The target was a response regulatory domain-containing protein from Fusarium.

Target sequence: MTAKNPPSETPGLPPNVIIFNPKSPSSVDALLNARTFTRLVASSSCTPAKLAAIKKYPGVQDDFCLIHRNAVLIFDAGDDEDAHHEHFRVICLALKEHDIGLDVAGCIHDATDALAAGFQLDRLSDKAALVIDLVVEEDSDEDSDA

Starting minibinder sequence: MRFRNREEILRKARRLLRYFIYFMEFFGVSAEELIEVVRERYSAISKEFVEIMERMLREYERQ

Structure prediction before any mutation:
Amino acid sequence: MTAKNPPSETPGLPPNVIIFNPKSPSSVDALLNARTFTRLVASSSCTPAKLAAIKKYPGVQDDFCLIHRNAVLIFDAGDDEDAHHEHFRVICLALKEHDIGLDVAGCIHDATDALAAGFQLDRLSDKAALVIDLVVEEDSDEDSDA
Amino acid sequence: MRFRNREEILRKARRLLRYFIYFMEFFGVSAEELIEVVRERYSAISKEFVEIMERMLREYERQ
Repeated sequence: MTAKNPPSETPGLPPNVIIFNPKSPSSVDALLNARTFTRLVASSSCTPAKLAAIKKYPGVQDDFCLIHRNAVLIFDAGDDEDAHHEHFRVICLALKEHDIGLDVAGCIHDATDALAAGFQLDRLSDKAALVIDLVVEEDSDEDSDA
Repeated sequence: MRFRNREEILRKARRLLRYFIYFMEFFGVSAEELIEVVRERYSAISKEFVEIMERMLREYERQ
């Protein structure tokens, strides 16, 4: 992105890539400077749109939360374990309110960098970051009819 | 990941339990499902960690 000219109106990114472009630039800084991460994976019955809707729940903020595909990434500076757990609690309440279940096998807690939580992050500007979900999605193994 | 001593094992187990309690209470996840996750992730790293997590999860669910 060396040029400022608009790309052709956001042609499709690969499905595992989003641009995190929150209202406040401080949220981009919070993400890129974070040292503690928790990844929560929604159950396979949850659509990306249903998951994204939890952003409307009171207390869910771009300062500690982003949502991509079937995952919620909770991110914090890493110097306050209780603050990270409180943000986790808020997301759990949001998920419960929206009747969203979890795939616990896919969840990762207390990762020390984004890569350990399955994400690659790159700053695009003061206002945006590129977010790549590196976790490979698989179909459920439903074929074992013995 | 590795564990330096038993105190670190216990500390890490208590932190993980703090998250897993929410899965059990809010989402109805069973202790056995969480034990399977712990076994998958940690059996090659620390048998003691897995045993401690199994005990804590089963005890919590029985309460």

All structures and binding changes described here were computed, not measured.

## Round 1

Together, the binder swaps Leu16Glu, Tyr19Leu, Phe27Asp and Val37Ile were likely a major setback, and none was kept. The variant could not be reliably placed on the target. Binder Phe27 had rested against target Cys92, Leu95 and Leu102, so a charge in this nonpolar patch may have been costly, although no swap was tested separately.

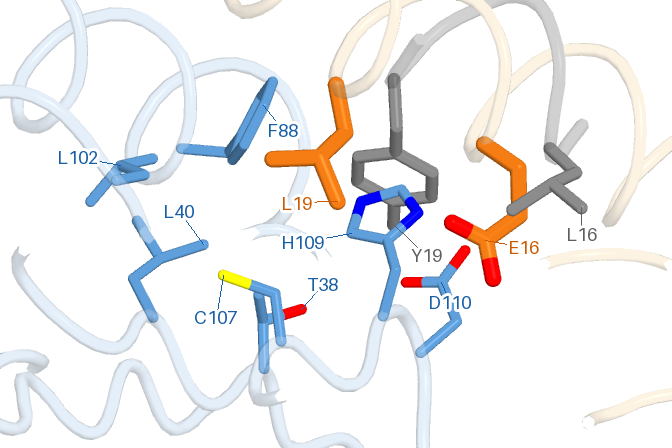
Tyr19Leu and Leu16Glu near target Phe88, His109 and Asp110, with old side chains in gray, new ones in orange and target residues in blue. In every panel, a dashed line is a polar contact in that particular model; some don't hold up in repeat predictions, and the text doesn't count them.

## Round 2

Phe26Ile made little difference to predicted binding. The ring had contacted target Cys92 and Leu93, with a backbone hydrogen bond to Lys96, whereas isoleucine touched only Lys96. The ring therefore seemed dispensable. The starting design remained the current lead.

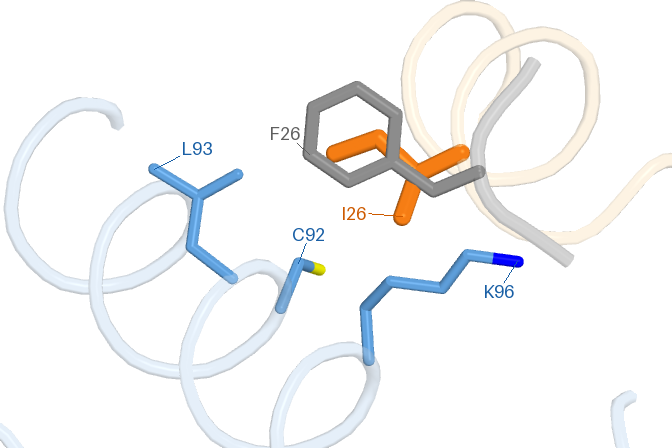
Phe26Ile beside target Cys92, Leu93 and Lys96.

## Round 3

Phe23Met strengthened predicted binding and entered the current lead. Methionine retained the ring's contacts with target Phe88, Leu102 and His109 but gave up Leu40, Val104 and Cys107. Binder Lys12 gained a salt bridge to target Asp110 and binder Phe20 reached His109, while binder Tyr19 lost its hydrogen bond to Asp110. A flexible nonpolar side chain may have let the first helix settle more comfortably.

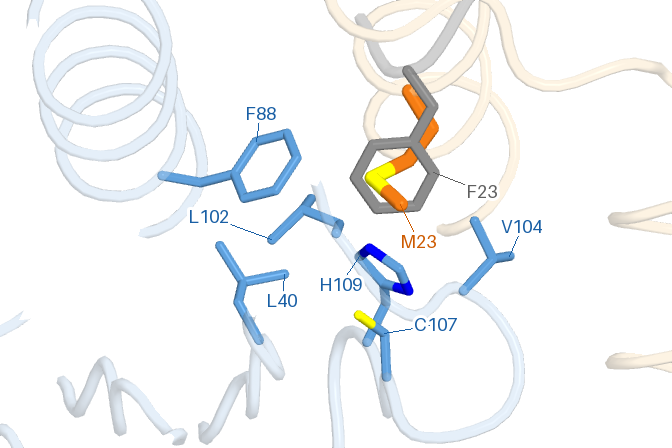
Phe23Met among target Phe88, Leu102, Val104 and His109.

## Round 4

The variant with Tyr22Asp, Met24Phe, Phe26Ile and Arg41Lys was expected to bind about as strongly as the current lead and was set aside. Binder Asp22 replaced tyrosine's packing against target Arg89 with a salt bridge and hydrogen-bonded to His85. Binder Lys41 preserved the hydrogen bonds to the target backbone, and position 24 stayed off the interface. Losing the salt bridge from binder Lys12 may have offset any gain.

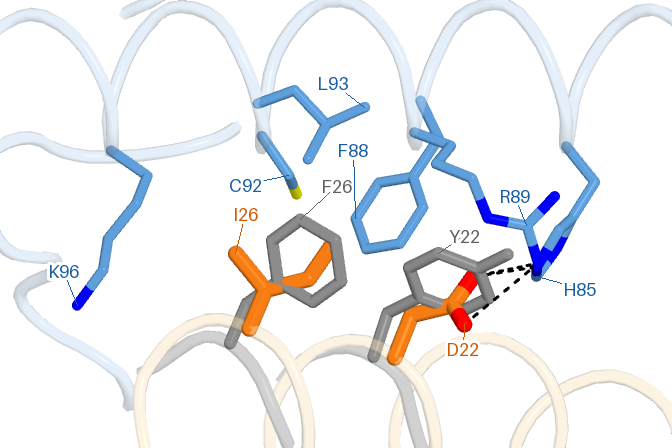
Phe26Ile and Tyr22Asp near target His85, Arg89, Cys92 and Lys96.

## Round 5

Predicted affinity following Phe26Ile and Phe27Leu turned out higher, and both swaps were carried forward. Binder Leu27 kept the contacts with target Cys92, Leu95 and Leu102 and added Lys96, while binder Ile26 still lay against Cys92, Leu93 and Lys96. Binder Arg18 also gained a salt bridge to target Glu81. The earlier neutrality of Phe26Ile suggested that leucine mattered, but Phe27Leu was not tested alone.

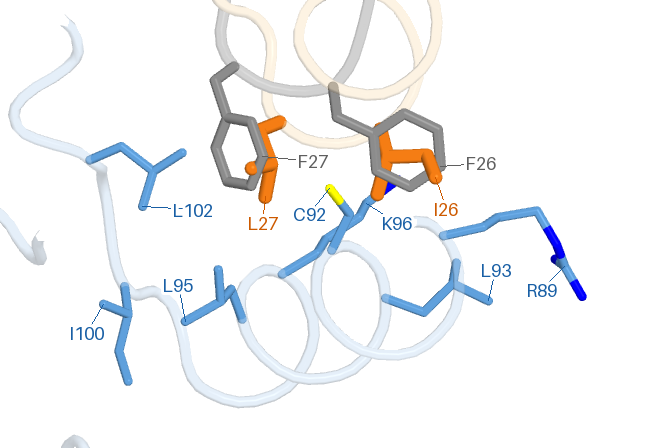
Phe27Leu and Phe26Ile beside target Cys92, Leu93, Leu95, Lys96 and Leu102.

## Round 6

Computationally, the binder carrying Arg18His, Tyr22His, Ile26Leu and Arg41Leu bound far less favorably than the current lead and was dropped. No dependable bound structure emerged. Binder Arg18 had paired with target Glu81 and Asp82, and binder Arg41 had hydrogen-bonded to the target backbone at Ala105 and Cys107. A mostly neutral histidine and a nonpolar leucine would fill those roles poorly, though the cause remained unresolved.

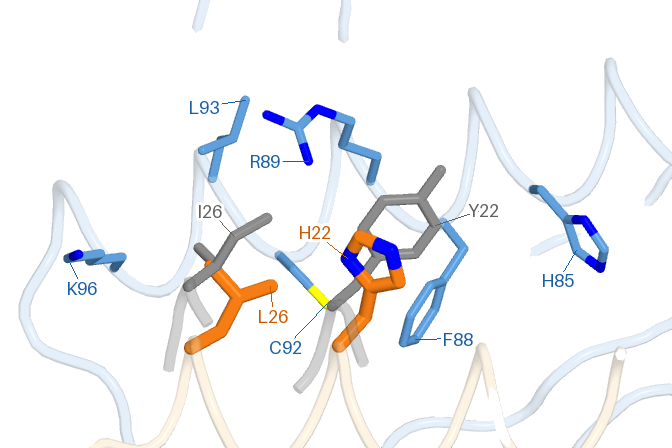
Ile26Leu and Tyr22His near target His85, Phe88, Arg89 and Cys92.

## Round 7

Tyr19Lys with Met24His was likely a setback, and the current lead stood. The tyrosine had packed against target His84, His85, Phe88, His109 and Asp110. Lysine formed a salt bridge to Asp110 and a hydrogen bond to target Thr38 but lost His84, while position 24 still made no lasting contact. The cost of partly burying a charge beside Phe88 may have outweighed the new bonds, although Met24His could also have contributed.

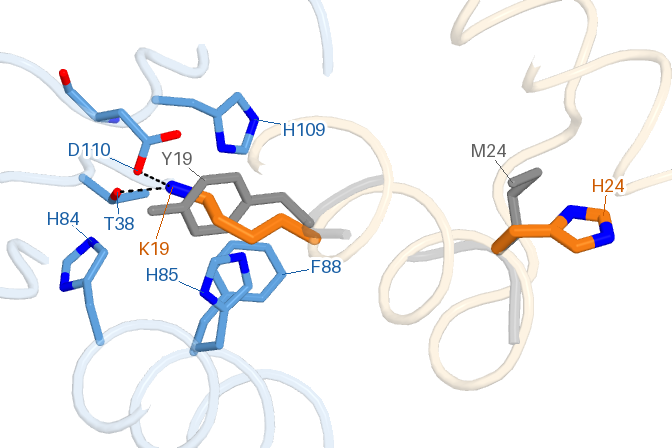
Tyr19Lys and Met24His, shown with target Thr38, Phe88, His109 and Asp110.

## Round 8

Arg15His and Arg18Lys together were predicted to impair binding and were not retained. The two arginines had formed salt bridges with target Glu81, Asp82 and Asp110. Only the bridge from position 18 to Asp82 survived, although binder His15 hydrogen-bonded to Asp110. This acidic patch appeared to favor long, positively charged side chains.

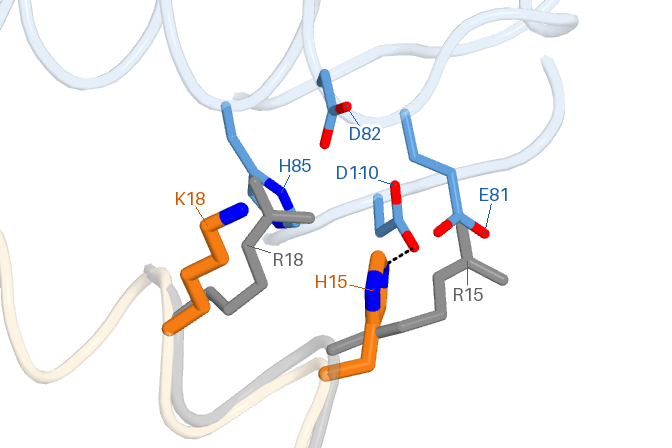
Arg15His and Arg18Lys near target Glu81, Asp82, His85 and Asp110.

## Round 9

Arg15Tyr, Tyr22Gln, Glu33Phe and Val37Trp left predicted binding essentially unchanged and were not adopted. Position 15 lost its salt bridges, while binder Gln22 hydrogen-bonded to target Arg89. On the binder's second helix, Phe33 stayed against target Val104, and Trp37 added contact with target His109 and a hydrogen bond to the Cys107 backbone. Gains and losses may have cancelled.

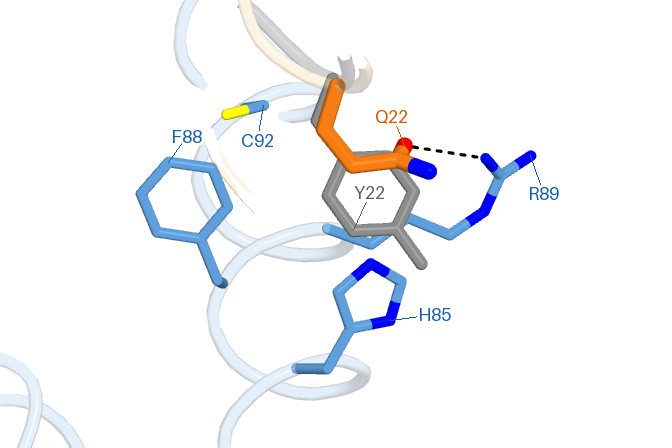
Tyr22Gln beside target His85, Phe88 and Arg89.

## Round 10

The variant with Arg15Gln, Leu16Met, Met23Ile and Glu33Ala was predicted to bind less strongly than the current lead and was discarded. Glutamine offered a hydrogen bond to target Glu81 in place of salt bridges to Glu81 and Asp110. Binder Ile23 gained target Leu102 but lost Val104 and His109, and binder Ala33 no longer reached Val104. Either the lost charge pairing or the altered packing could have been responsible.

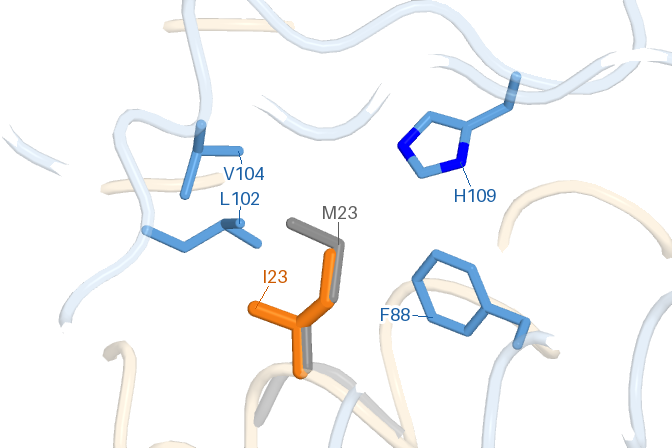
Met23Ile among target Phe88, Leu102, Val104 and His109.

## Round 11

Modelled affinity following Tyr19Lys, Phe20Tyr, Tyr22Asp and Glu33Arg turned out about the same, so the current lead was retained. Binder Lys19 again paired with target Asp110, and binder Asp22 exchanged ring packing for polar bonds to target His85 and Arg89. The new residues at 20 and 33 only grazed the target. If lysine carried a penalty, the accompanying swaps apparently compensated.

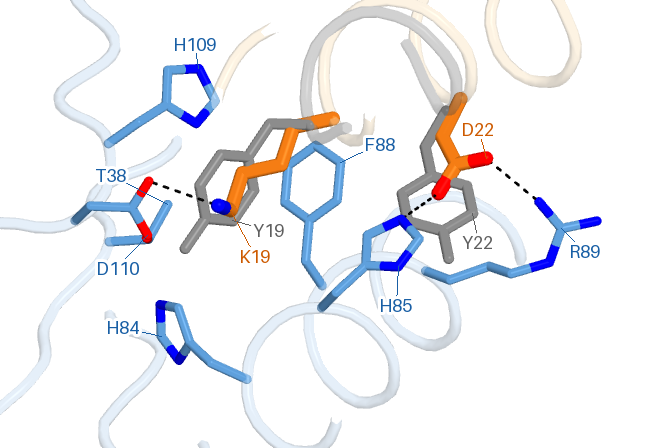
Tyr19Lys and Tyr22Asp near target His85, Phe88, Arg89 and Asp110.

## Round 12

Computationally, the binder carrying Arg18Met, Tyr19Glu, Phe20Asp and Met23Gly bound much less favorably than the current lead and was rejected. Its position on the target was too uncertain to assign contacts. The swaps removed a positive charge and added negative ones near an acidic surface. Glycine also eliminated a side chain that had met target Phe88, Val104 and His109, and it may have loosened the helix.

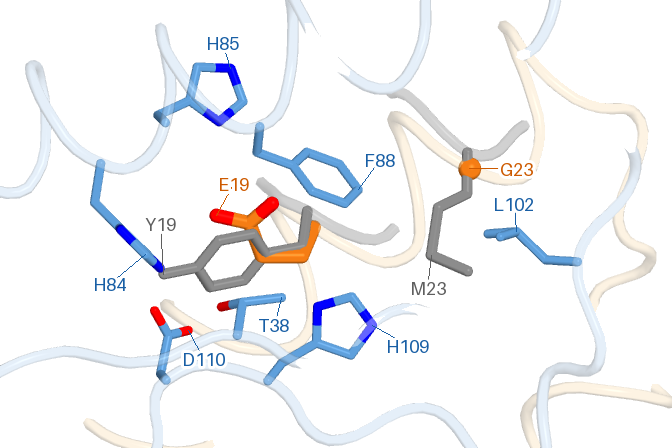
Tyr19Glu and Met23Gly near target Phe88, Leu102, His109 and Asp110.

## Round 13

Arg41Lys alone was likely a wash, and the current lead did not change. Like arginine, lysine donated hydrogen bonds from the second helix to the target backbone at Ala105 and Cys107, suggesting that either long donor suited this site.

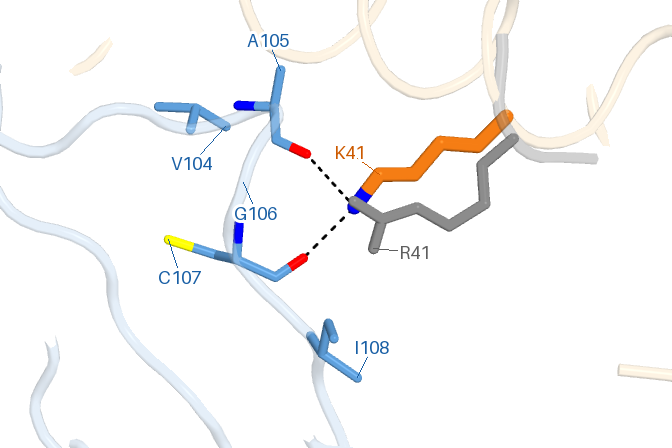
Arg41Lys beside target Ala105 and Cys107.

## Round 14

Tyr19Ile, Phe20Asp, Tyr22Asp and Arg41Lys together were predicted to improve binding, and this variant became the current lead. Binder Ile19 kept contact with target Phe88 and His109 but lacked tyrosine's hydrogen bond to Asp110. Binder Asp22 bonded to target His85 and Arg89, while binder Asp20 left the interface and Lys41 maintained the backbone bonds. A compact nonpolar residue at 19 may have complemented the charge pair at 22, but no single swap could be credited.

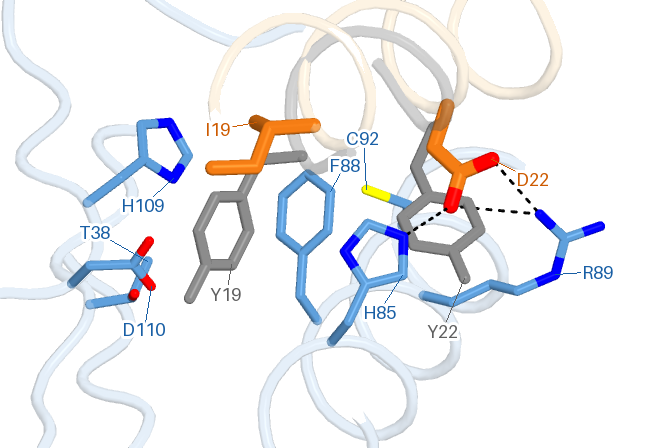
Tyr19Ile and Tyr22Asp near target His85, Phe88, Arg89 and His109.

## Round 15

Arg15Leu weakened predicted binding and was not kept. Arginine had lain against target Glu81, hydrogen-bonded to His85 and formed a salt bridge with Asp110, whereas leucine merely touched Asp110. This isolated swap supported a role for polar contacts at position 15.

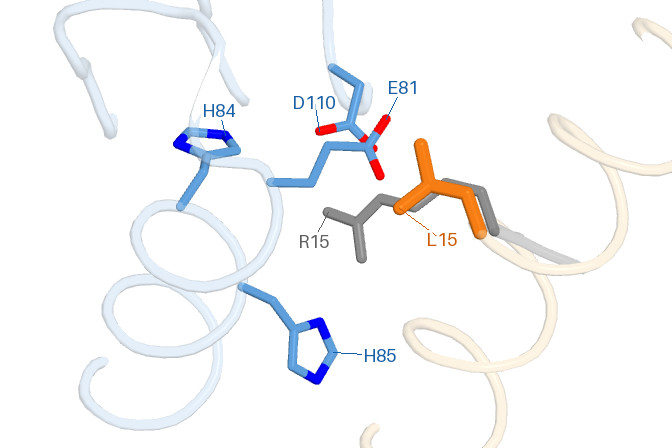
Arg15Leu beside target Glu81, His85 and Asp110.

## Round 16

The Glu33Ser variant was expected to bind about as strongly as the current lead, which stayed in place. Glutamate had only brushed target Val104 and serine made no persistent contact, consistent with a peripheral position.

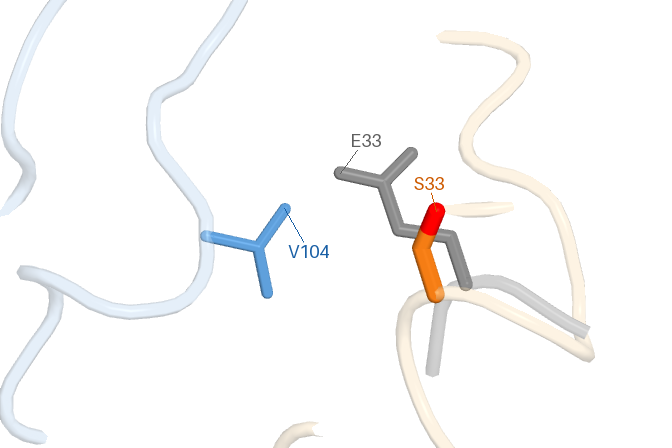
Glu33Ser near target Val104.

## Final design and predicted preferences

The best design came from round 14 and was predicted to bind far better than the start. It carried Tyr19Ile, Phe20Asp, Tyr22Asp, Phe23Met, Phe26Ile, Phe27Leu and Arg41Lys, and its interface was modelled with confidence.

Final sequence: MRFRNREEILRKARRLLRIDIDMMEILGVSAEELIEVVREKYSAISKEFVEIMERMLREYERQ

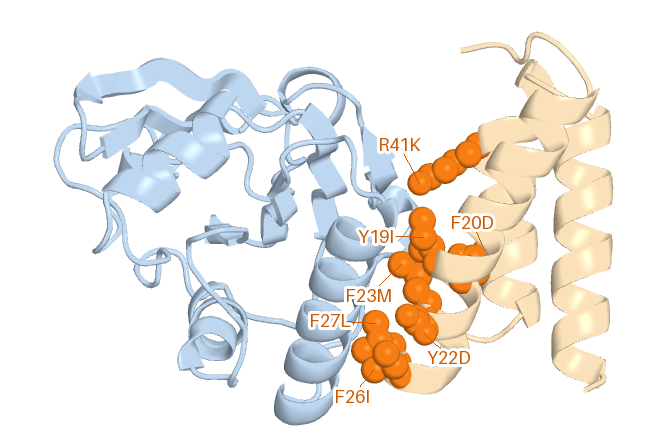
The final complex, with the target in pale blue, the binder in pale orange and side chains differing from the start as orange spheres.

The predictions favored a nonpolar, nonaromatic core on the binder's first helix. Ile19 and Met23 covered target Phe88 and its surroundings, and binder Ile26 and Leu27 met the patch around target Cys92. Binder Val29 and Val37 extended this surface to target Val104. Around the core, the favored binder residues were arginines at 15 and 18 facing target Glu81, Asp82 and Asp110, aspartate at 22 facing target His85 and Arg89, and lysine or arginine at 41 for the target backbone. Positions 24 and 33 contributed little contact.

The predictions argued against removing the positive charge at 15 without compensating contacts. Less directly, because the evidence came from combined swaps, they also disfavored replacing binder Arg18, placing acidic residues at 19 or 27, and putting glycine at 23.